Biochemist: The target is Protein fem-1 homolog B-like, from Hydra vulgaris.

Target sequence: MNQENKRTKIDYAAQNGRLEVIKYLHSKGYKGTEWTINYAAMNGHLEILKYLHELGYKGDKWAINCAAMNGHLEVVKYLHELGYKGTDEAIINAAIRGYLEVIKYLHELGYKGDECAFNCAAMKGHLEVLKYLHELGYKGDDLTINNAAEYGHLE

Starting minibinder: STPLERARAKKMGELIVGLYEALIKIVELKFQAPGLEGGMKQLADNFEKLAELRKQFVKAAREKDVEKAAEVLNKINEEIEKVEKKLKEIAAAQ

The predicted pose of the binder on its target:
């Protein structure tokens, strides 16, 4: 309980943006987990990410994917500059959530949405995202468009 | 259009709505998993399989293959259930 509670406290502090709590716990010899970076990235805590990377922490593909899903553009940029790679899920999740600037940035980097991203933007009513994806050549199929119109989303 | 064509189009629309509901749930589970120790790591393979299954659904929908789209959606929902079960087990262990 004590060791697991303290690692949980570090991860919660990273999730909740409490940099000084992280610094204190590290000064007492406690360490986070392999997921500490991902928790900070998910919640957009750029200064915590910088501190954790100075200490040698490393995240994985989920750092970018989680930051994109929650619209944290500056975190996505920072992680990309450090060499992180996400998956196409990053751009698809951003489309579901309507984060246009994240979608644009990921597209510039070569991430590919698919027809599902286009259809999700249509169903969620993210009109600026839908327009952007349409400009890129994503079109949806006739069945998707007809059903969205039947349900009142694209009239 | 014929009654058969209308019935197939209506069924595909139901499957597409089902996909969107599943995608929203997947996003919610992806958001929940980082709140549990090791949750994202333990579920990484499940989320990758869900991403592949989604691509298969889109292909089936593009091809107007109602039967394949239904089959893939069932597999998506089964994988979501596996994720939900794993999240419960991780939470219970903490």
């Amino acid at each position: 309980m004590n060791q697991e509670n303290k690692r949980t406290k570090i991860d919660y502090a990273a999730q909740n943006g409490r940099l000084e709590v992280i610094k204190y716990l590290h000064s007492k010899g406690y360490k986070g987990t392999e997921w500490t970076i991902n928790y900070a990235a998910m919640n957009g805590h750029l200064e915590i990410l910088k501190y954790l990377h100075e200490l040698g922490y490393k995240g994985d593909k989920w750092a970018i994917n989680c930051a994109a899903m929650n619209g944290h553009l500056e975190v996505v940029k920072y992680l990309h500059e450090l060499g992180y790679k996400g998956t196409d899920e990053a751009i698809i999740n951003a489309a579901i959530r309507g984060y246009l600037e994240v979608i644009k940035y990921l597209h510039e980097l070569g991430y590919k949405g698919d027809e599902c991203a286009f259809n999700c933007a249509a169903m969620k009513g993210h009109l600026e995202v839908l327009k952007y994806l349409h400009e890129l050549g994503y079109k949806g199929d006739d069945l998707t468009i007809n059903n969205a119109a039947e349900y009142g989303h694209l009239e | 259009s014929t009654p058969l064509e209308r019935a197939r189009a209506k069924k595909m629309g139901e499957l597409i709505v089902g996909l969107y509901e599943a995608l929203i749930k997947i996003v919610e589970l992806k958001f929940q998993a980082p709140g549990l120790e090791g949750g994202m790591k333990q579920l990484a393979d499940n989320f990758e399989k869900l991403a592949e299954l989604r691509k298969q659904f889109v292909k089936a929908a593009r091809e107007k293959d109602v039967e394949k789209a239904a089959e893939v959606l069932n597999k998506i929902n089964e994988e979501i259930e596996k994720v939900e079960k794993k999240l419960k087990e991780i939470a219970a262990a903490q």

All structures and binding effects here are computed predictions, not measurements.

What does the binder swap P34K do?

Structural biologist: It is predicted to be damaging. P34, in the binder's first helix, rests against target Y39 and M42 and makes a backbone hydrogen bond to Y39. The lysine lies against target W35 instead, and the binder sits in a different pose. The starting sequence remains the working design.

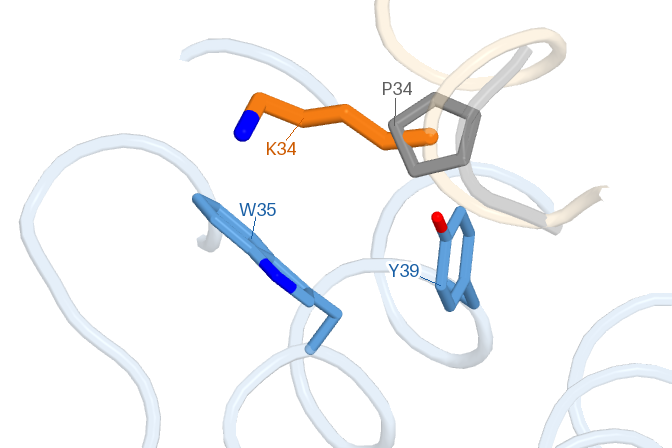
P34K near target W35 and Y39, with the old binder overlaid on the new pose, the old side chain gray, the new one orange and target residues blue. Here and below, any dashes link polar atoms that lie close in one sampled model; only those that persist from model to model count as bonds in the text.

Biochemist: What about E48K, in the second helix?

Structural biologist: The mutant underperforms in silico. E48 forms a salt bridge with target K61, whereas the lysine version cannot be placed with confidence. Repulsion between two positive side chains is a plausible cause.

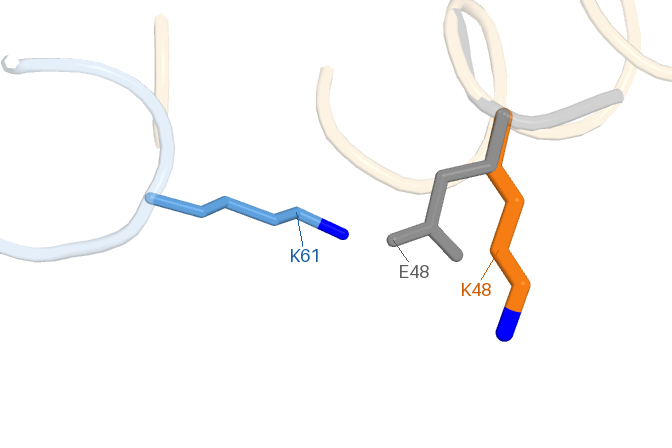
E48K beside target K61, with the mutant overlaid on the earlier pose.

Biochemist: And I24W, P34N and K41A together?

Structural biologist: That mutant is less likely to bind, by the model. Beforehand, I24 grazes target K124, P34 meets target Y39 and M42, and K41 lies against target W35 while pairing with target E34. Afterward there is no reliable pose, and no single swap can be blamed.

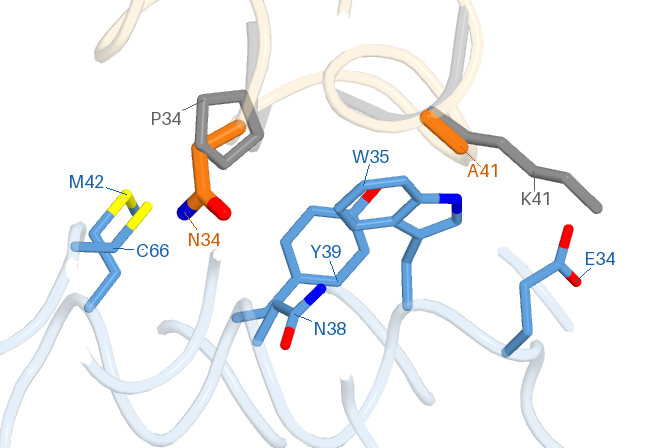
P34N and K41A overlaid on the earlier pose, near target E34, W35, Y39 and M42.

Biochemist: How does K55S fare?

Structural biologist: It is predicted to be tolerated. K55, in the second helix, only brushes target D88, and serine finds no lasting partner. The pose changes without a clear gain, so the working design keeps lysine.

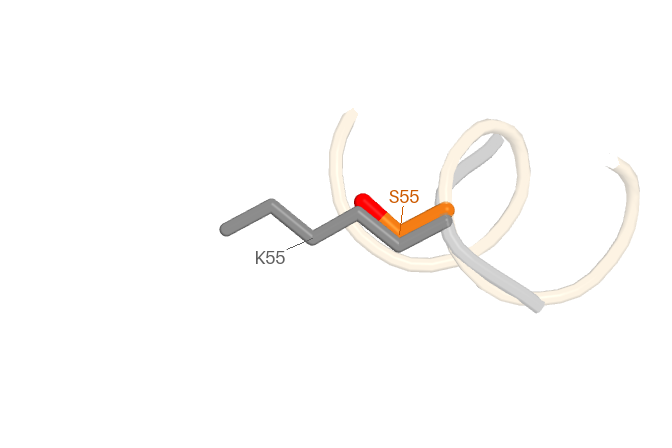
K55S, with the old binder overlaid on the new pose and no target residue near enough to draw.

Biochemist: What happens with K41M?

Structural biologist: It is inferior by the score. Methionine gives up this second-helix lysine's salt bridge to target E34 and its packing against target W35. The binder shifts, and its first helix loses contacts with target N119, C120 and L143. The lysine may therefore help position the whole binder, and it stays.

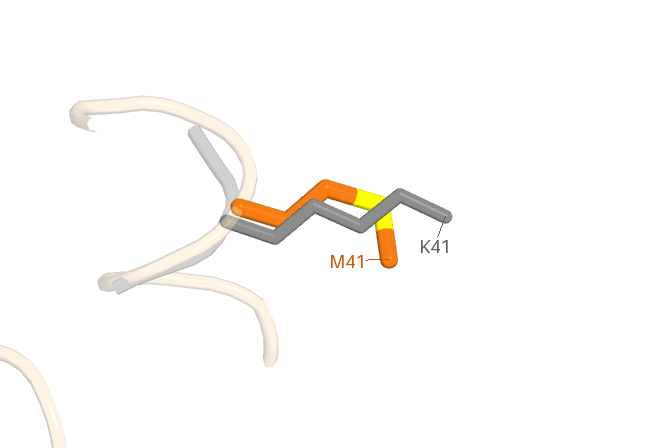
K41M, with the old binder overlaid on the new pose and no target residue within drawing range.

Biochemist: And E21K, in the first helix?

Structural biologist: This mutant is far more likely to bind, by the model, and becomes the working design. E21 has no steady partner, but lysine lies against target M123. Binder Y20 gains packing with target C116 and a hydrogen bond to the backbone of target L143, while binder I24 settles against target K124. Some contacts go, including binder K30's salt bridge to target E89. Lysine's long aliphatic stem suits a methionine neighbor, and the gain may reflect better seating of this stretch of helix.

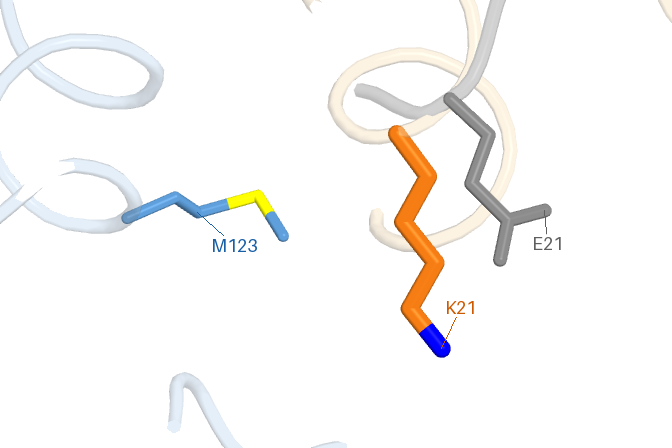
E21K beside target M123.

Biochemist: What does E37N do?

Structural biologist: It comes out about level by the score. In the working design, this loop glutamate touches target T8 and Y12. Asparagine keeps T8 and hydrogen-bonds to it, while contacts elsewhere are both gained and lost. The swap is not kept.

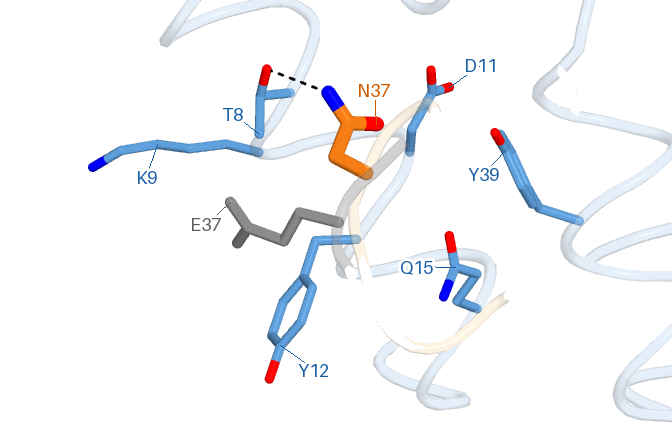
E37N near target T8, Y12 and Q15.

Biochemist: How about I24E, K41V and R54K combined?

Structural biologist: They are predicted to be severely damaging. I24 normally nestles against target M123 and K124, K41 engages target W35 and Y39, and R54, in the second helix, pairs with target E89 and touches target I92. The mutant has no trustworthy pose. A charge in a packing site, a shortened side chain or the loss of arginine's broad charged tip could each contribute, but their effects cannot be separated.

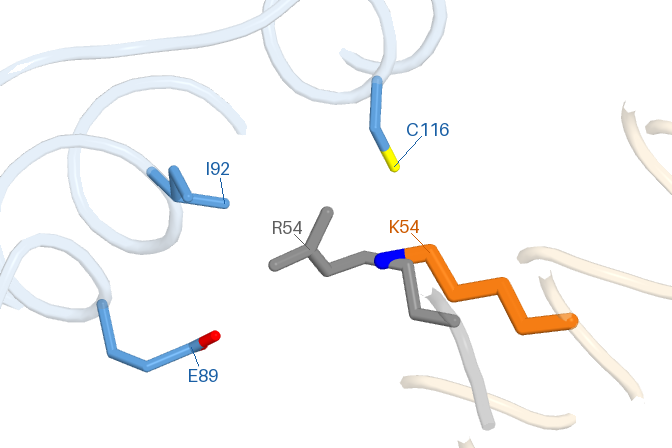
R54K near target E89, I92 and C116.

Biochemist: What comes of A44L?

Structural biologist: It underperforms in silico. Alanine and leucine both meet target W35 and W62 from the second helix, but nearby contacts rearrange. Binder L36 gains a backbone hydrogen bond to target Y39, while binder P34 and K41 lose theirs to target Q15 and Y39, respectively. The tryptophans seem to leave little room for extra bulk, so alanine stays.

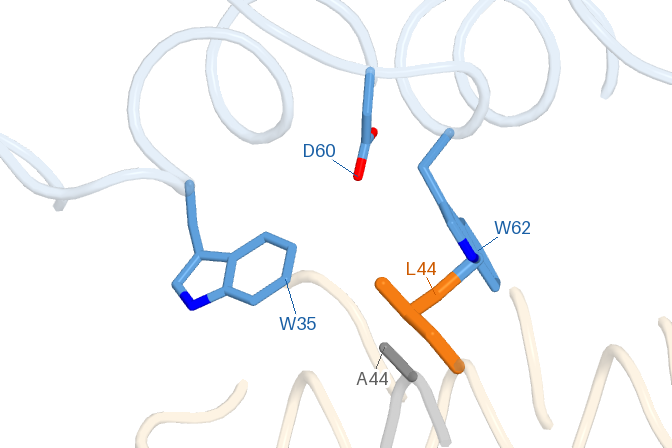
A44L beside target W35, D60 and W62.

Biochemist: And binder R62K?

Structural biologist: The mutant is about as likely to bind, by the model. Either side chain reaches from the second helix to form a salt bridge with target E115. A few contacts elsewhere drop away, including binder K21's with target M123, at no evident cost. Arginine is retained.

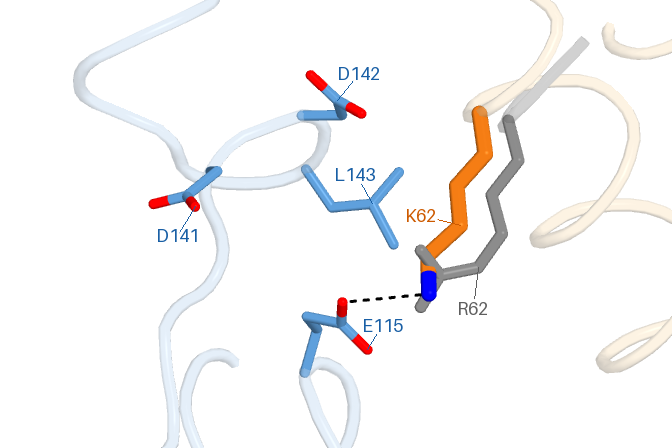
R62K near target E115, D141 and L143.

Biochemist: What does E37F bring?

Structural biologist: It is predicted to be tolerated. The ring keeps the loop's contacts with target T8 and Y12 and adds target D11, while binder Y20 and K41 lose hydrogen bonds. With acid, amide and aromatic side chains faring alike, this position looks permissive. The working design is unchanged.

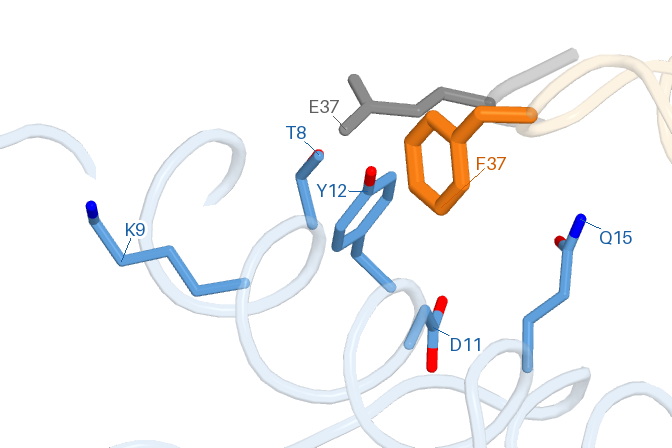
E37F near target T8, D11 and Y12.

Biochemist: How does E48D compare?

Structural biologist: It is superior by the score and enters the working design. Glutamate pairs with target K61 and also packs against and hydrogen-bonds to target W62. Aspartate, one carbon shorter, keeps just the salt bridge here, so the contacts do not explain the gain.

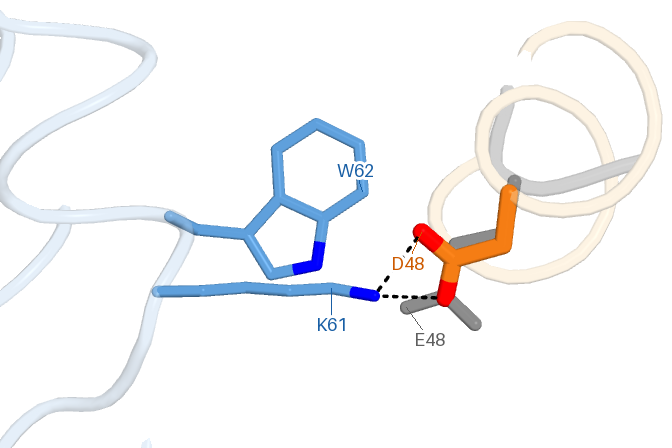
E48D beside target K61 and W62.

Biochemist: What about L23F?

Structural biologist: That mutant is far less likely to bind, by the model. L23, in the first helix, fits against target C116 and C120. Phenylalanine also reaches target I92 and I96, but binder V27 loses target M69 and N93, and binder R54 loses target I92. The ring probably makes its extra contacts by crowding out its neighbors.

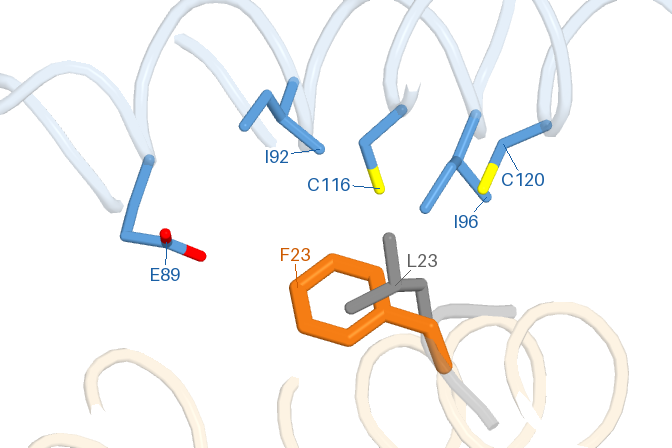
L23F among target I92, I96, C116 and C120.

Biochemist: And I16K?

Structural biologist: It is predicted to be advantageous and is carried forward. This first-helix isoleucine only skims target T144, whereas lysine forms a salt bridge with target E115. Binder R62 switches from target E115 to D114, and binder V17 and F31 pick up target L143 and M69, respectively. A positive charge appears to make better use of this acidic patch.

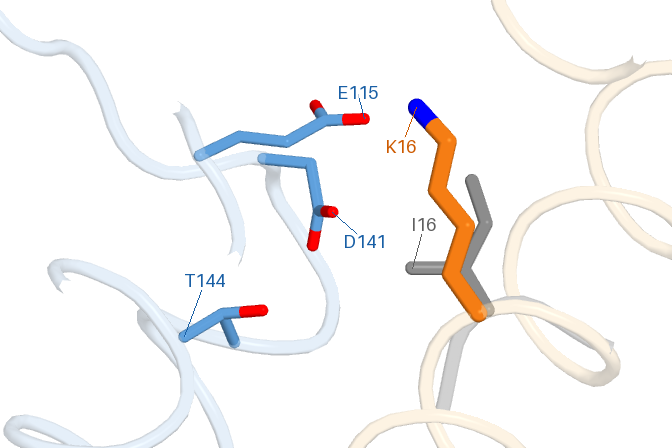
I16K near target E115, D141 and T144.

Biochemist: What happens with L23H?

Structural biologist: It is inferior by the score. Histidine keeps leucine's contacts with target C116 and C120, touches target I96 and hydrogen-bonds to target N93. However, binder K16 cedes target E115 to binder R62, and binder F31 loses target M69 and N70. As with phenylalanine, a rigid ring here seems to disturb the wider fit, so leucine remains.

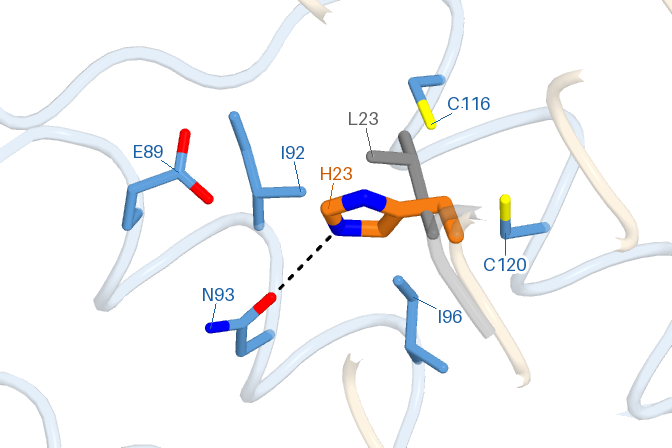
L23H among target N93, I96, C116 and C120.

Biochemist: How do F31M, P34K and E37P fare together?

Structural biologist: The mutant outperforms the working design in silico and replaces it. F31, late in the first helix, touches target M69, N70 and R97, and methionine keeps only R97. K34 loses proline's backbone hydrogen bond to target Q15, keeps target M42 and hydrogen-bonds to target N70. In the loop, P37 leaves target T8 and just grazes Q15, while binder K41 gains packing against target Y39.

P34K alone is predicted to be damaging in the starting design, so its effect may depend on its surroundings. None of the three swaps can be credited individually.

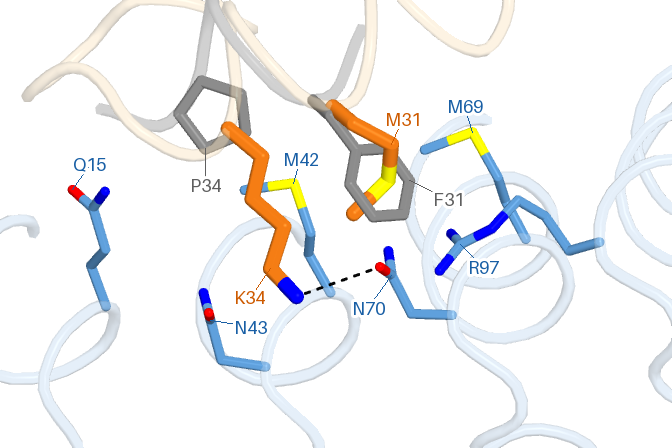
P34K and F31M near target M42, M69, N70 and R97.

Biochemist: What does D48F do?

Structural biologist: It makes little difference in silico. Aspartate pairs with target K61 and touches target W62, while phenylalanine simply leans on K61. Packing against the lysine's stem may make up for the lost salt bridge, so a negative charge does not look essential. Aspartate stays.

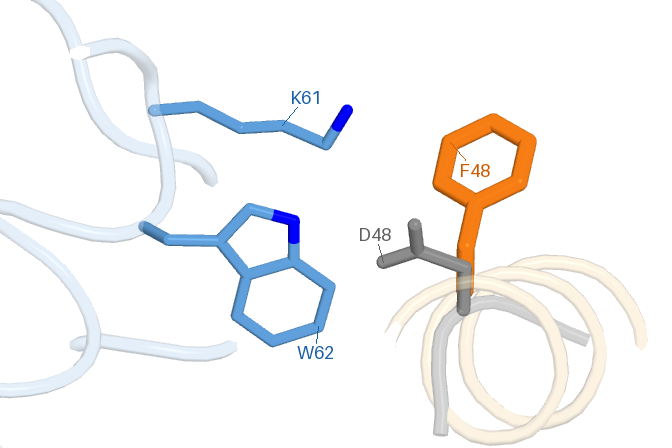
D48F beside target K61 and W62.

Biochemist: And binder R62Y?

Structural biologist: It is predicted to be tolerated, but is not adopted. Arginine's salt bridge to target D114 disappears and tyrosine finds no stable contact, which suggests that this bridge contributes little.

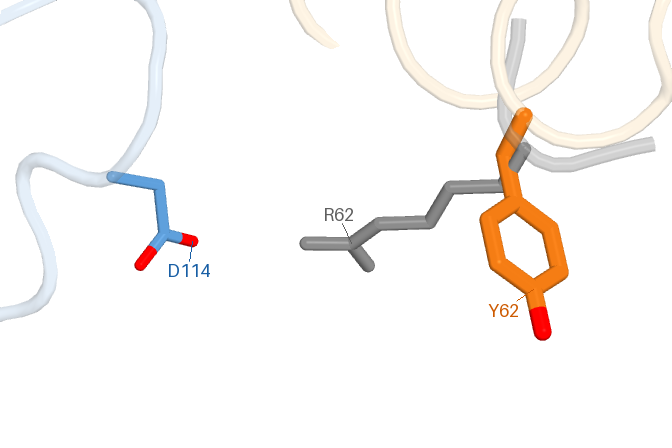
R62Y near target D114.

Biochemist: Which design is best overall?

Structural biologist: The one carrying I16K, E21K, F31M, P34K, E37P and E48D. By the model it is far more likely to bind than the start, and its interface is predicted with confidence.

Final sequence: STPLERARAKKMGELKVGLYKALIKIVELKMQAKGLPGGMKQLADNFDKLAELRKQFVKAAREKDVEKAAEVLNKINEEIEKVEKKLKEIAAAQ

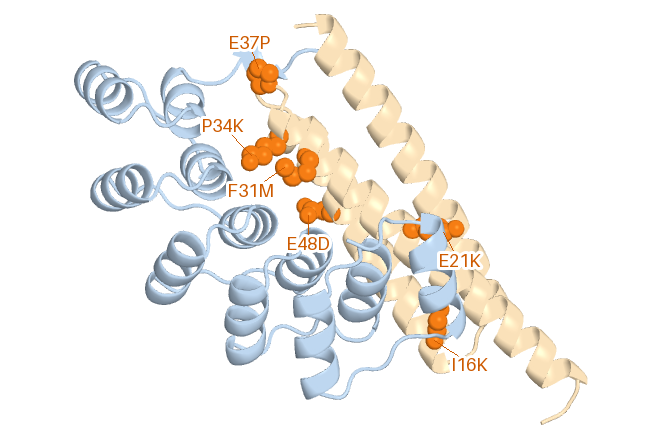
The whole final complex, with the target pale blue, the binder pale orange and side chains that differ from the start as orange spheres.

Biochemist: What does this target want from a binder?

Structural biologist: The predictions favor two helices with closely fitted nonpolar contacts, flanked by suitable charges. On the binder's first helix, Y20, L23, I24 and V27 cover the target surface around I96, C116, C120 and M123. Position 23 prefers leucine to either ring tried. Lysine is favored at 21, beside target M123, and at 16, opposite target E115. Binder M31, K34 and P37 are supported only as a set.

On the second helix, binder M40, A44 and F47 meet the target's W35 and W62 patch, where 44 does better small. Lysine beats methionine at 41. Aspartate is favored over glutamate at 48, facing target K61, though phenylalanine does about as well. Binder R54 pairs with target E89, but like binder Y20, I24, V27, M40 and F47 it is never changed alone, so its role is inferred mainly from the structure. Binder positions 37, 55 and 62 accept the single swaps tried.

The predictions argue against rings at 23, leucine's bulk at 44, a positive charge at 48 and giving up lysine at 41. They favor judging a side chain by the fit of the whole interface, since extra local contacts can come at its neighbors' expense.